The target is an EfeO-type cupredoxin-like domain-containing protein from Methylomonas, possibly a single domain of it. The site combines a short helical segment, a strand and nearby loops, and the binder is a nanobody.

Target sequence: MVFSTAALALSPEEEERVKECKRPKFRDFVPEQKAEVDAGTEISFHISHNADPLTVTAEARGEKMKVNVVDKKNFYFVTAKLPPLTPGFARVHVTAKSAESKLESGCLGQDGWLLKIKGEATAKPAEQPAAAQ

Starting nanobody: QLQLVESGGGLVQAGGSLRLSCTASGSTKTMGWFRQGPGKEREFVAVITIDGGNTYYVDSVKGRFTISRDNAKNTLYLQMNSLKSEDTAVYYCAASYRVSPKRIDYWGKGTRVTVSS

Co-folded model of the target and the binder:
């Protein structure tokens, strides 16, 4: 017999972790989604102030970027430079852990956006029609 | 017990530059600089992660101060440019054995920086 009517009943320990696990939020990505950029372009984004700024990561096509974080009054401002990338679309993937999580693995927030690296584009079979061939 | 030894403090005119150094006696995951001005509480200035070299600054020093590290010498630096009178403080080297410390685990004795008008 399958039950389905109760909202998920959390143990007291799970309730405490959920109350304290507020994932960081990311916004204001620059350059904008799908912007055409050169390799090495500086990128930036904002993170909600509940993040731990020392846990911020940014990577594209598996290459990690060195990040610089500045503490603004109500958010963190993050900058990094894109690594050398061949032309085509690249997703910038960003993560940060919450500063106030009691979880050992952290309360991880993640997000990202797509940039187009200038030059001759190559089509990605899974995300675009086959190249104009 | 980890020991942190600061140097490079001194008297400098506004607009000038100064470079602070801090040598650690052992391994750390995060190092940084805090400062305490006259009659004020100790405040965060900048930190760097030892692995990866990620940096984090308070807004008031961004663009003027640069934190860096020489891994071979286990030495932390703070290059301070365009100094202002409000930068006058005792500067403390800080270190943690965690990447993301809730508290600083180790403190140096401090080095005084005085910026004259």

Residues are numbered sequentially along each chain, without an antibody numbering scheme. Every structure and outcome here is a prediction, with no affinity measurement behind it. Each step makes mutations in the current lead, the best nanobody so far.

Binder Y56 rests against target P53, L54, V69, D71 and Y76, and hydrogen-bonds to D71. What does Y56R do?

Prediction: It is expected to reduce affinity sharply, and no reliable complex emerges. A charged side chain probably suits this largely nonpolar patch poorly.

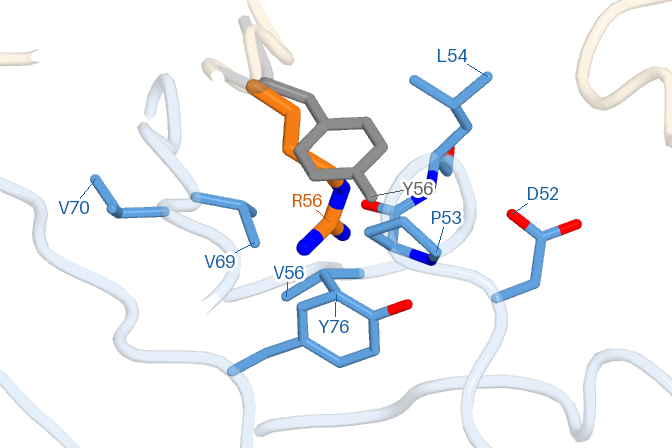
Y56R on the earlier pose, with the old side chain gray, the new one orange and target residues, including P53, L54, V69 and Y76, blue. Only one of the repeated predictions is pictured each time, with dashes for its possible hydrogen bonds; some don't hold up in repeat predictions, and the text doesn't count them.

Binder S100 hydrogen-bonds to target D52. How does S100Y fare?

Prediction: The calculation disfavors it and cannot place the nanobody with confidence. Tyrosine keeps a hydroxyl, but may hold it too far out to replace serine's.

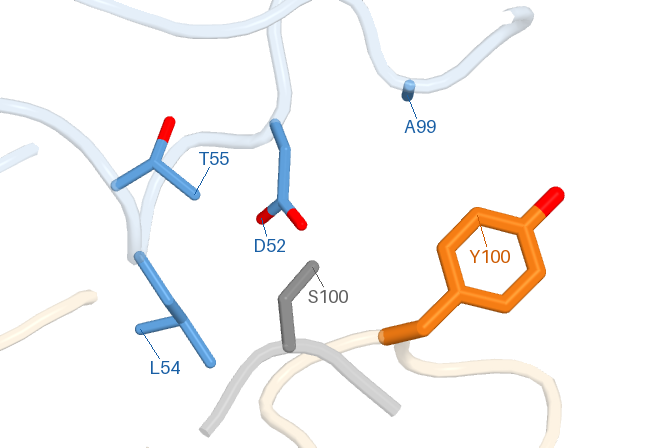
S100Y with target D52, L54, T55 and A99.

Binder T49 lies against target L54, and binder S100 has its bond to target D52. What follows from T49K/S100L?

Prediction: The pair is expected to hurt. K49 still meets L54, but L100 finds no lasting partner and binder V47 loses its packing on L54. Either mutation could be responsible.

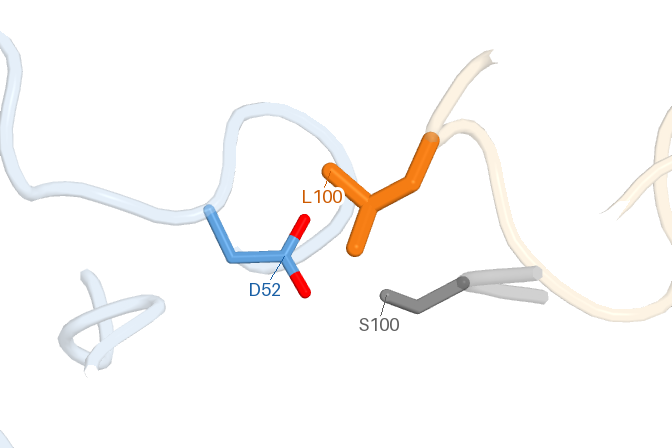
S100L near target D52, with the old binder laid onto the new pose.

What about T49E/G53A, which changes that same neighbor of target L54 and a glycine that grazes target K66?

Prediction: This step is predicted to impair binding severely, leaving no dependable pose. A charge beside leucine may be costly, as may the loss of glycine's flexibility.

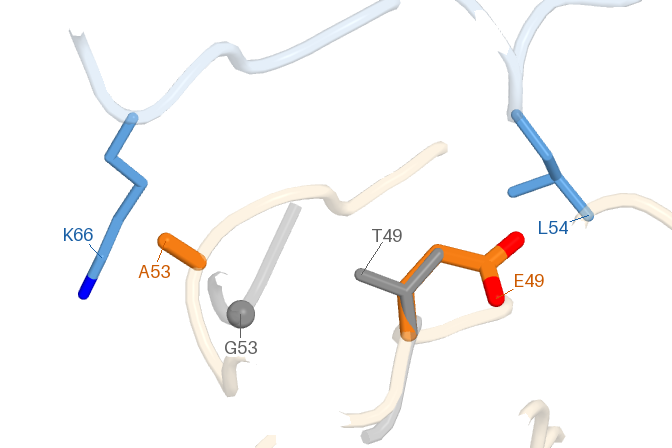
T49E/G53A on the earlier pose, with target L54 and K66.

Binder P101 only brushes target L54, while binder T49 sits against it. What comes of T49V/P101L?

Prediction: The modelled interface improves, and this becomes the current lead. Both new side chains pack against L54, and binder N54 gains a hydrogen bond to the backbone of target V56. Enclosing the target's leucine in nonpolar groups plausibly helps, though neither mutation is tested alone.

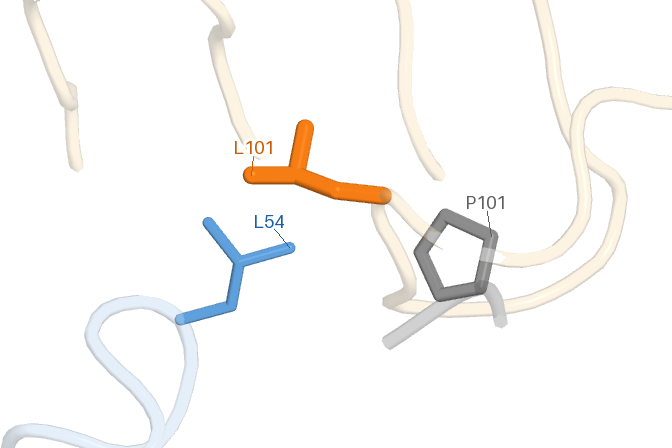
P101L beside target L54, with the old binder laid onto the new pose.

Binder T55 pairs its backbone with target V67 and V69 and hydrogen-bonds to N68, while binder L101 contacts target L54. How does T55H/L101H compare?

Prediction: It is expected to reduce affinity. H55 keeps those bonds and leans on N68, and H101 moves to target P53. Binder N54 loses its bond to V67 and binder Y57 its packing on N68, suggesting a disturbed fit along the strand.

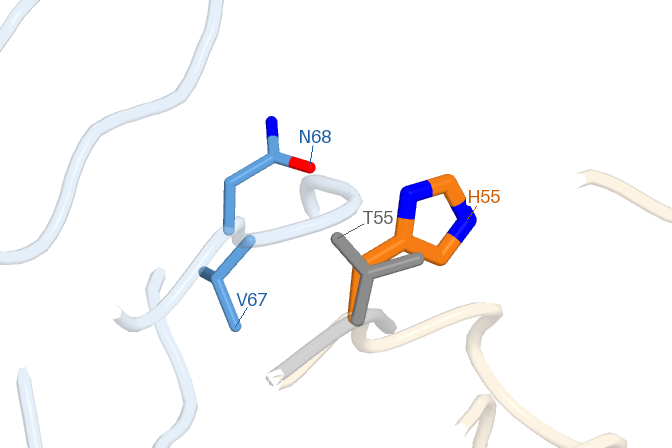
T55H with target V67 and N68.

Binder V49 and V99 both touch target L54. What happens with V49Y/V99F?

Prediction: The calculation strongly disfavors the pair and settles on no clear complex. Two aromatic rings may crowd the space around L54.

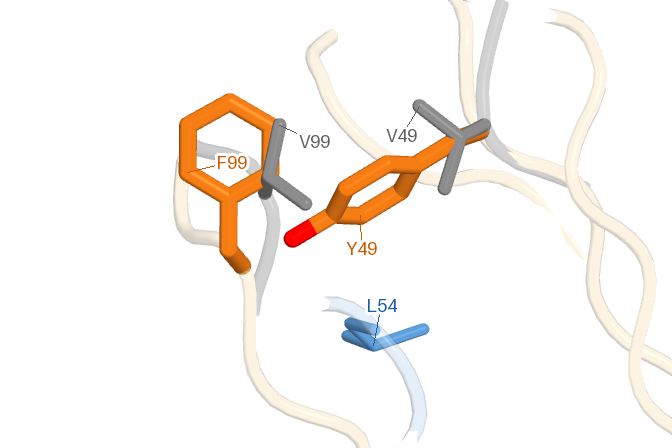
V49Y/V99F with target L54.

And T55L alone, at the position bonded to target V67, N68 and V69?

Prediction: It is expected to hurt badly, and the pose becomes uncertain. Threonine is small, polar and branched near the backbone, which may suit strand pairing in a way leucine does not.

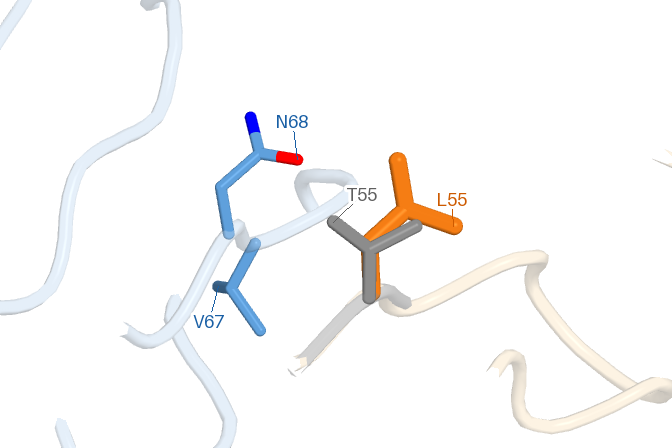
T55L with target V67 and N68.

Binder V49 packs against target L54, whereas binder Y97 has no persistent target contact. What does V49T/Y97N bring?

Prediction: The modelled interface deteriorates. T49 only skims L54, N97 has no steady partner, and binder N54 loses its bond to target V56. This fits a preference for valine at 49, although Y97N may contribute.

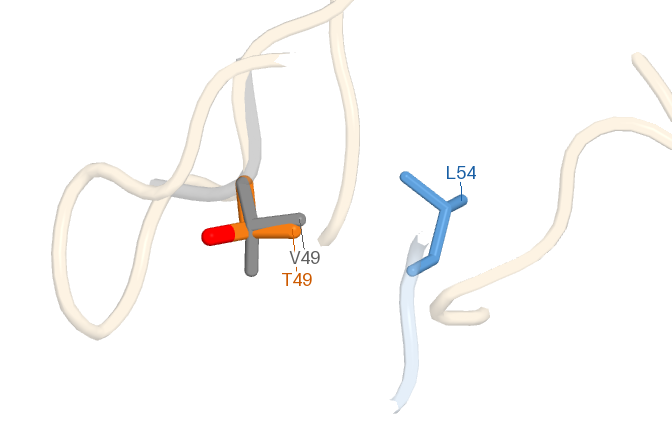
V49T beside target L54.

Binder G52 grazes target K66, and binder Y56 covers target P53, L54, V69, D71 and Y76. Where does G52R/Y56I lead?

Prediction: It is predicted to impair binding. R52 makes only glancing contacts, while I56 keeps P53, V69 and Y76 but loses L54 and D71. Isoleucine's shape may cover the patch less well.

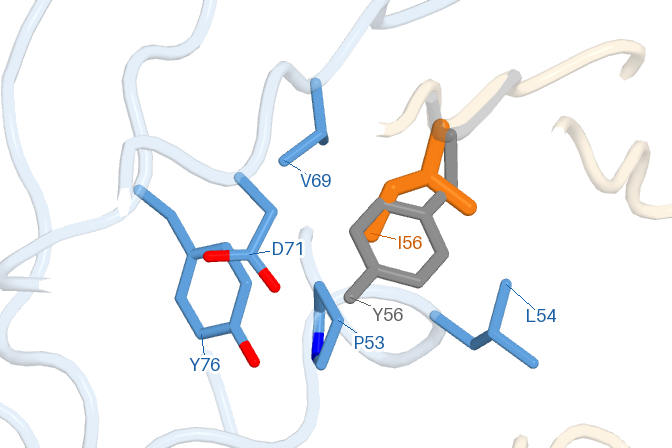
Y56I with target P53, L54, V69, D71 and Y76.

Neither T30 nor Y97 of the binder steadily touches the target. What is the effect of T30V/Y97L?

Prediction: The pair is favored by the calculation and is carried forward. V30 lightly touches target L54, and L97 still has no steady contact. These contacts do not explain the gain.

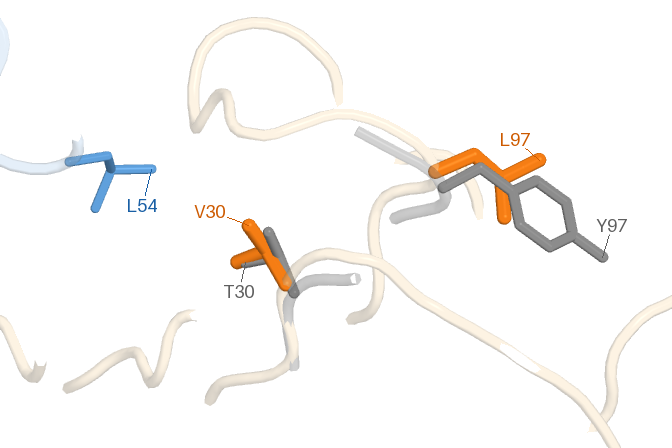
T30V/Y97L with target L54.

Binder Y56 still covers its patch and hydrogen-bonds to target D71. How does Y56L fare?

Prediction: It is expected to enhance affinity and joins the current lead. L56 gives up D71 but retains target P53, L54, V69 and Y76. The hydrogen bond thus appears dispensable, and a nonpolar shape that reaches L54, as isoleucine does not, seems to matter more.

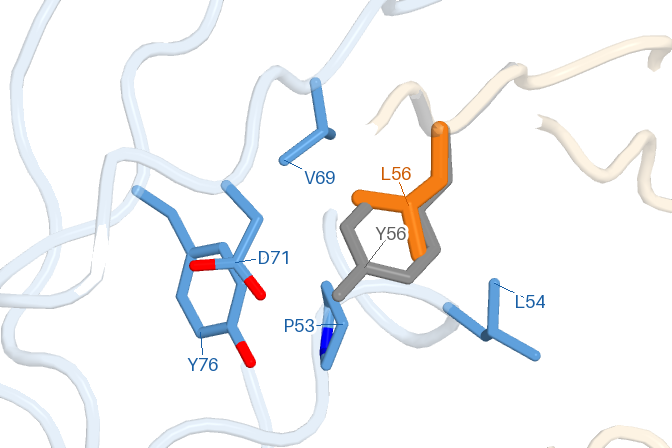
Y56L with target P53, L54, V69, D71 and Y76.

Binder V47 and G52 make faint contact with target L54 and K66, respectively. What does V47W/G52A do?

Prediction: It is predicted to impair binding greatly. Both contacts stay faint, and binder L101 even adds packing on target P53, so the contacts leave the loss unexplained. Strain within the nanobody is one possibility.

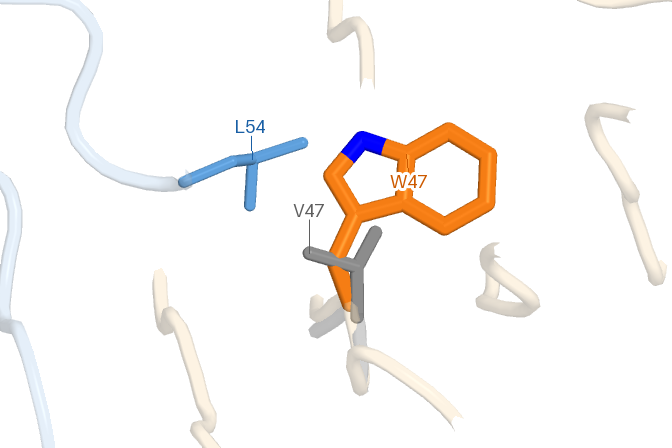
V47W near target L54.

Binder L56 sits among target P53, L54, V69 and Y76. What results from L56P?

Prediction: The modelled interface deteriorates. The nanobody shifts, P56 loses Y76, and binder N54 and T55 lose hydrogen bonds to the target backbone. New links, from binder E43 to target K73 and from binder S100 and L101 to target D52, do not compensate. Proline probably distorts the paired strand.

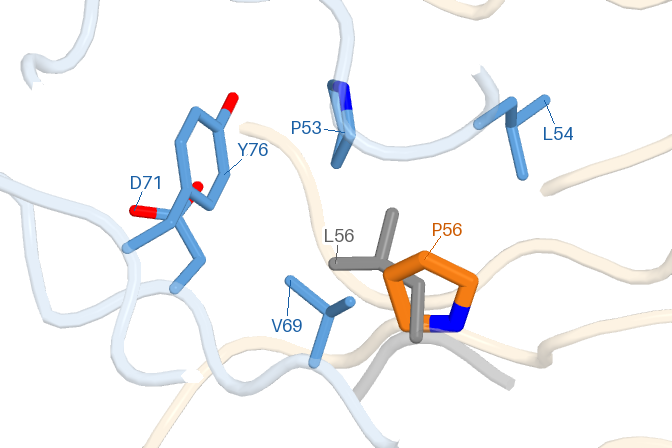
L56P with target P53, L54, V69, D71 and Y76.

Binder G52 lies just within reach of target K66. What about G52S?

Prediction: Expected affinity is essentially unchanged, and the current lead stays. Serine brushes K66 much as glycine does.

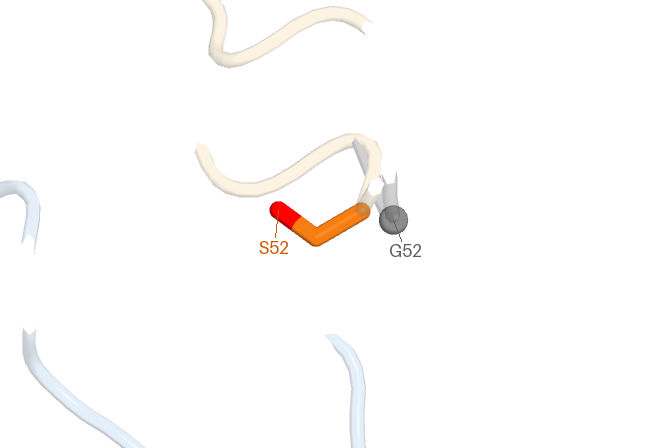
G52S, with no target residue close enough to be drawn.

Binder L56 remains in contact with target P53, L54, V69 and Y76. What is the effect of L56D?

Prediction: It is expected to reduce affinity steeply, and no trustworthy pose is found. Aspartate resembles leucine in shape, so the likely cost is its charge, placed on a nonpolar patch and near the acidic target D71.

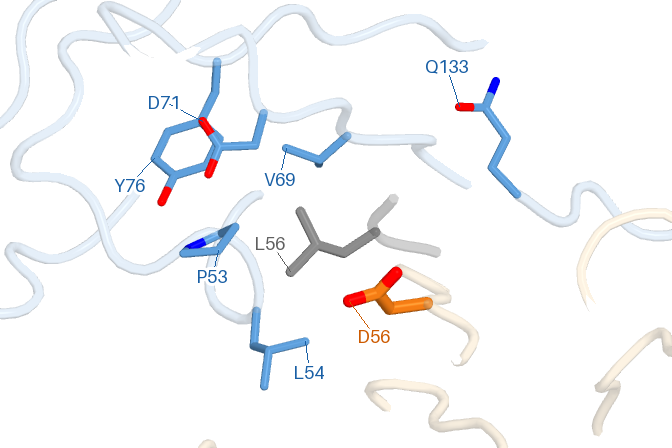
L56D with target P53, L54, V69, D71 and Y76.

Binder G52 still grazes target K66. How does G52R behave on its own?

Prediction: The calculation rates it about the same, and glycine is kept. R52 approaches the like-charged target K64 at little apparent cost. This suggests that isoleucine is the main liability in G52R/Y56I, although that step starts from an earlier design.

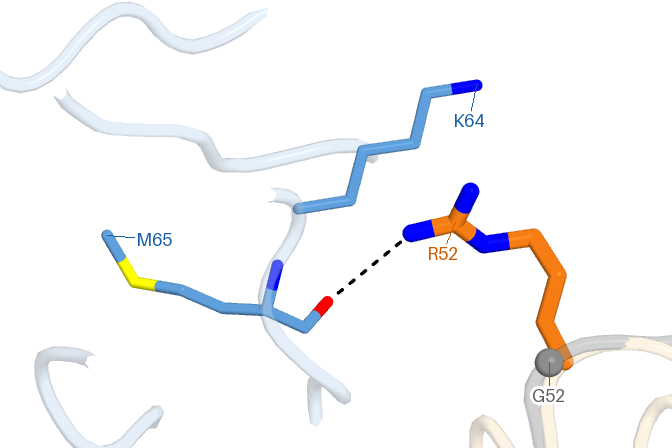
G52R with target K64 and M65.

The best design overall carries T30V/T49V/Y56L/Y97L/P101L. It is predicted to bind far better than the starting nanobody, and its interface is modelled with confidence.

Final nanobody: QLQLVESGGGLVQAGGSLRLSCTASGSTKVMGWFRQGPGKEREFVAVIVIDGGNTLYVDSVKGRFTISRDNAKNTLYLQMNSLKSEDTAVYYCAASLRVSLKRIDYWGKGTRVTVSS

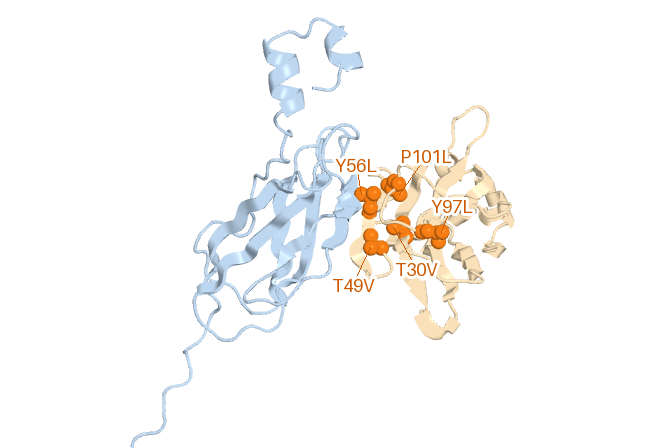
The final complex, with the target pale blue, the binder pale orange and the side chains that differ from the start as orange spheres.

What, then, does this target want from a binder? The predictions favor a paired strand, with the backbones of binder T55, Y57 and D59 bonded to target V67, V69 and D71. At one end binder N54 bonds to the backbone of target V56 and V67, and at the other binder D59 forms a salt bridge with target K72. Threonine, which also bonds to target N68, is the preferred residue of those tried at binder position 55.

Beside the strand, the predictions favor modestly sized aliphatic side chains. Binder L56 covers target P53, L54, V69 and Y76, while binder V30, V49, V99 and L101 gather around target L54. Binder position 52 tolerates serine or arginine without gaining from either.

The calculation disfavors a charge or proline at binder position 56, leucine at 55 and tyrosine at 100. Charges at 49, isoleucine at 56 and large aromatic rings at 47, 49 or 99 also look unfavorable, though each is tried only alongside another mutation.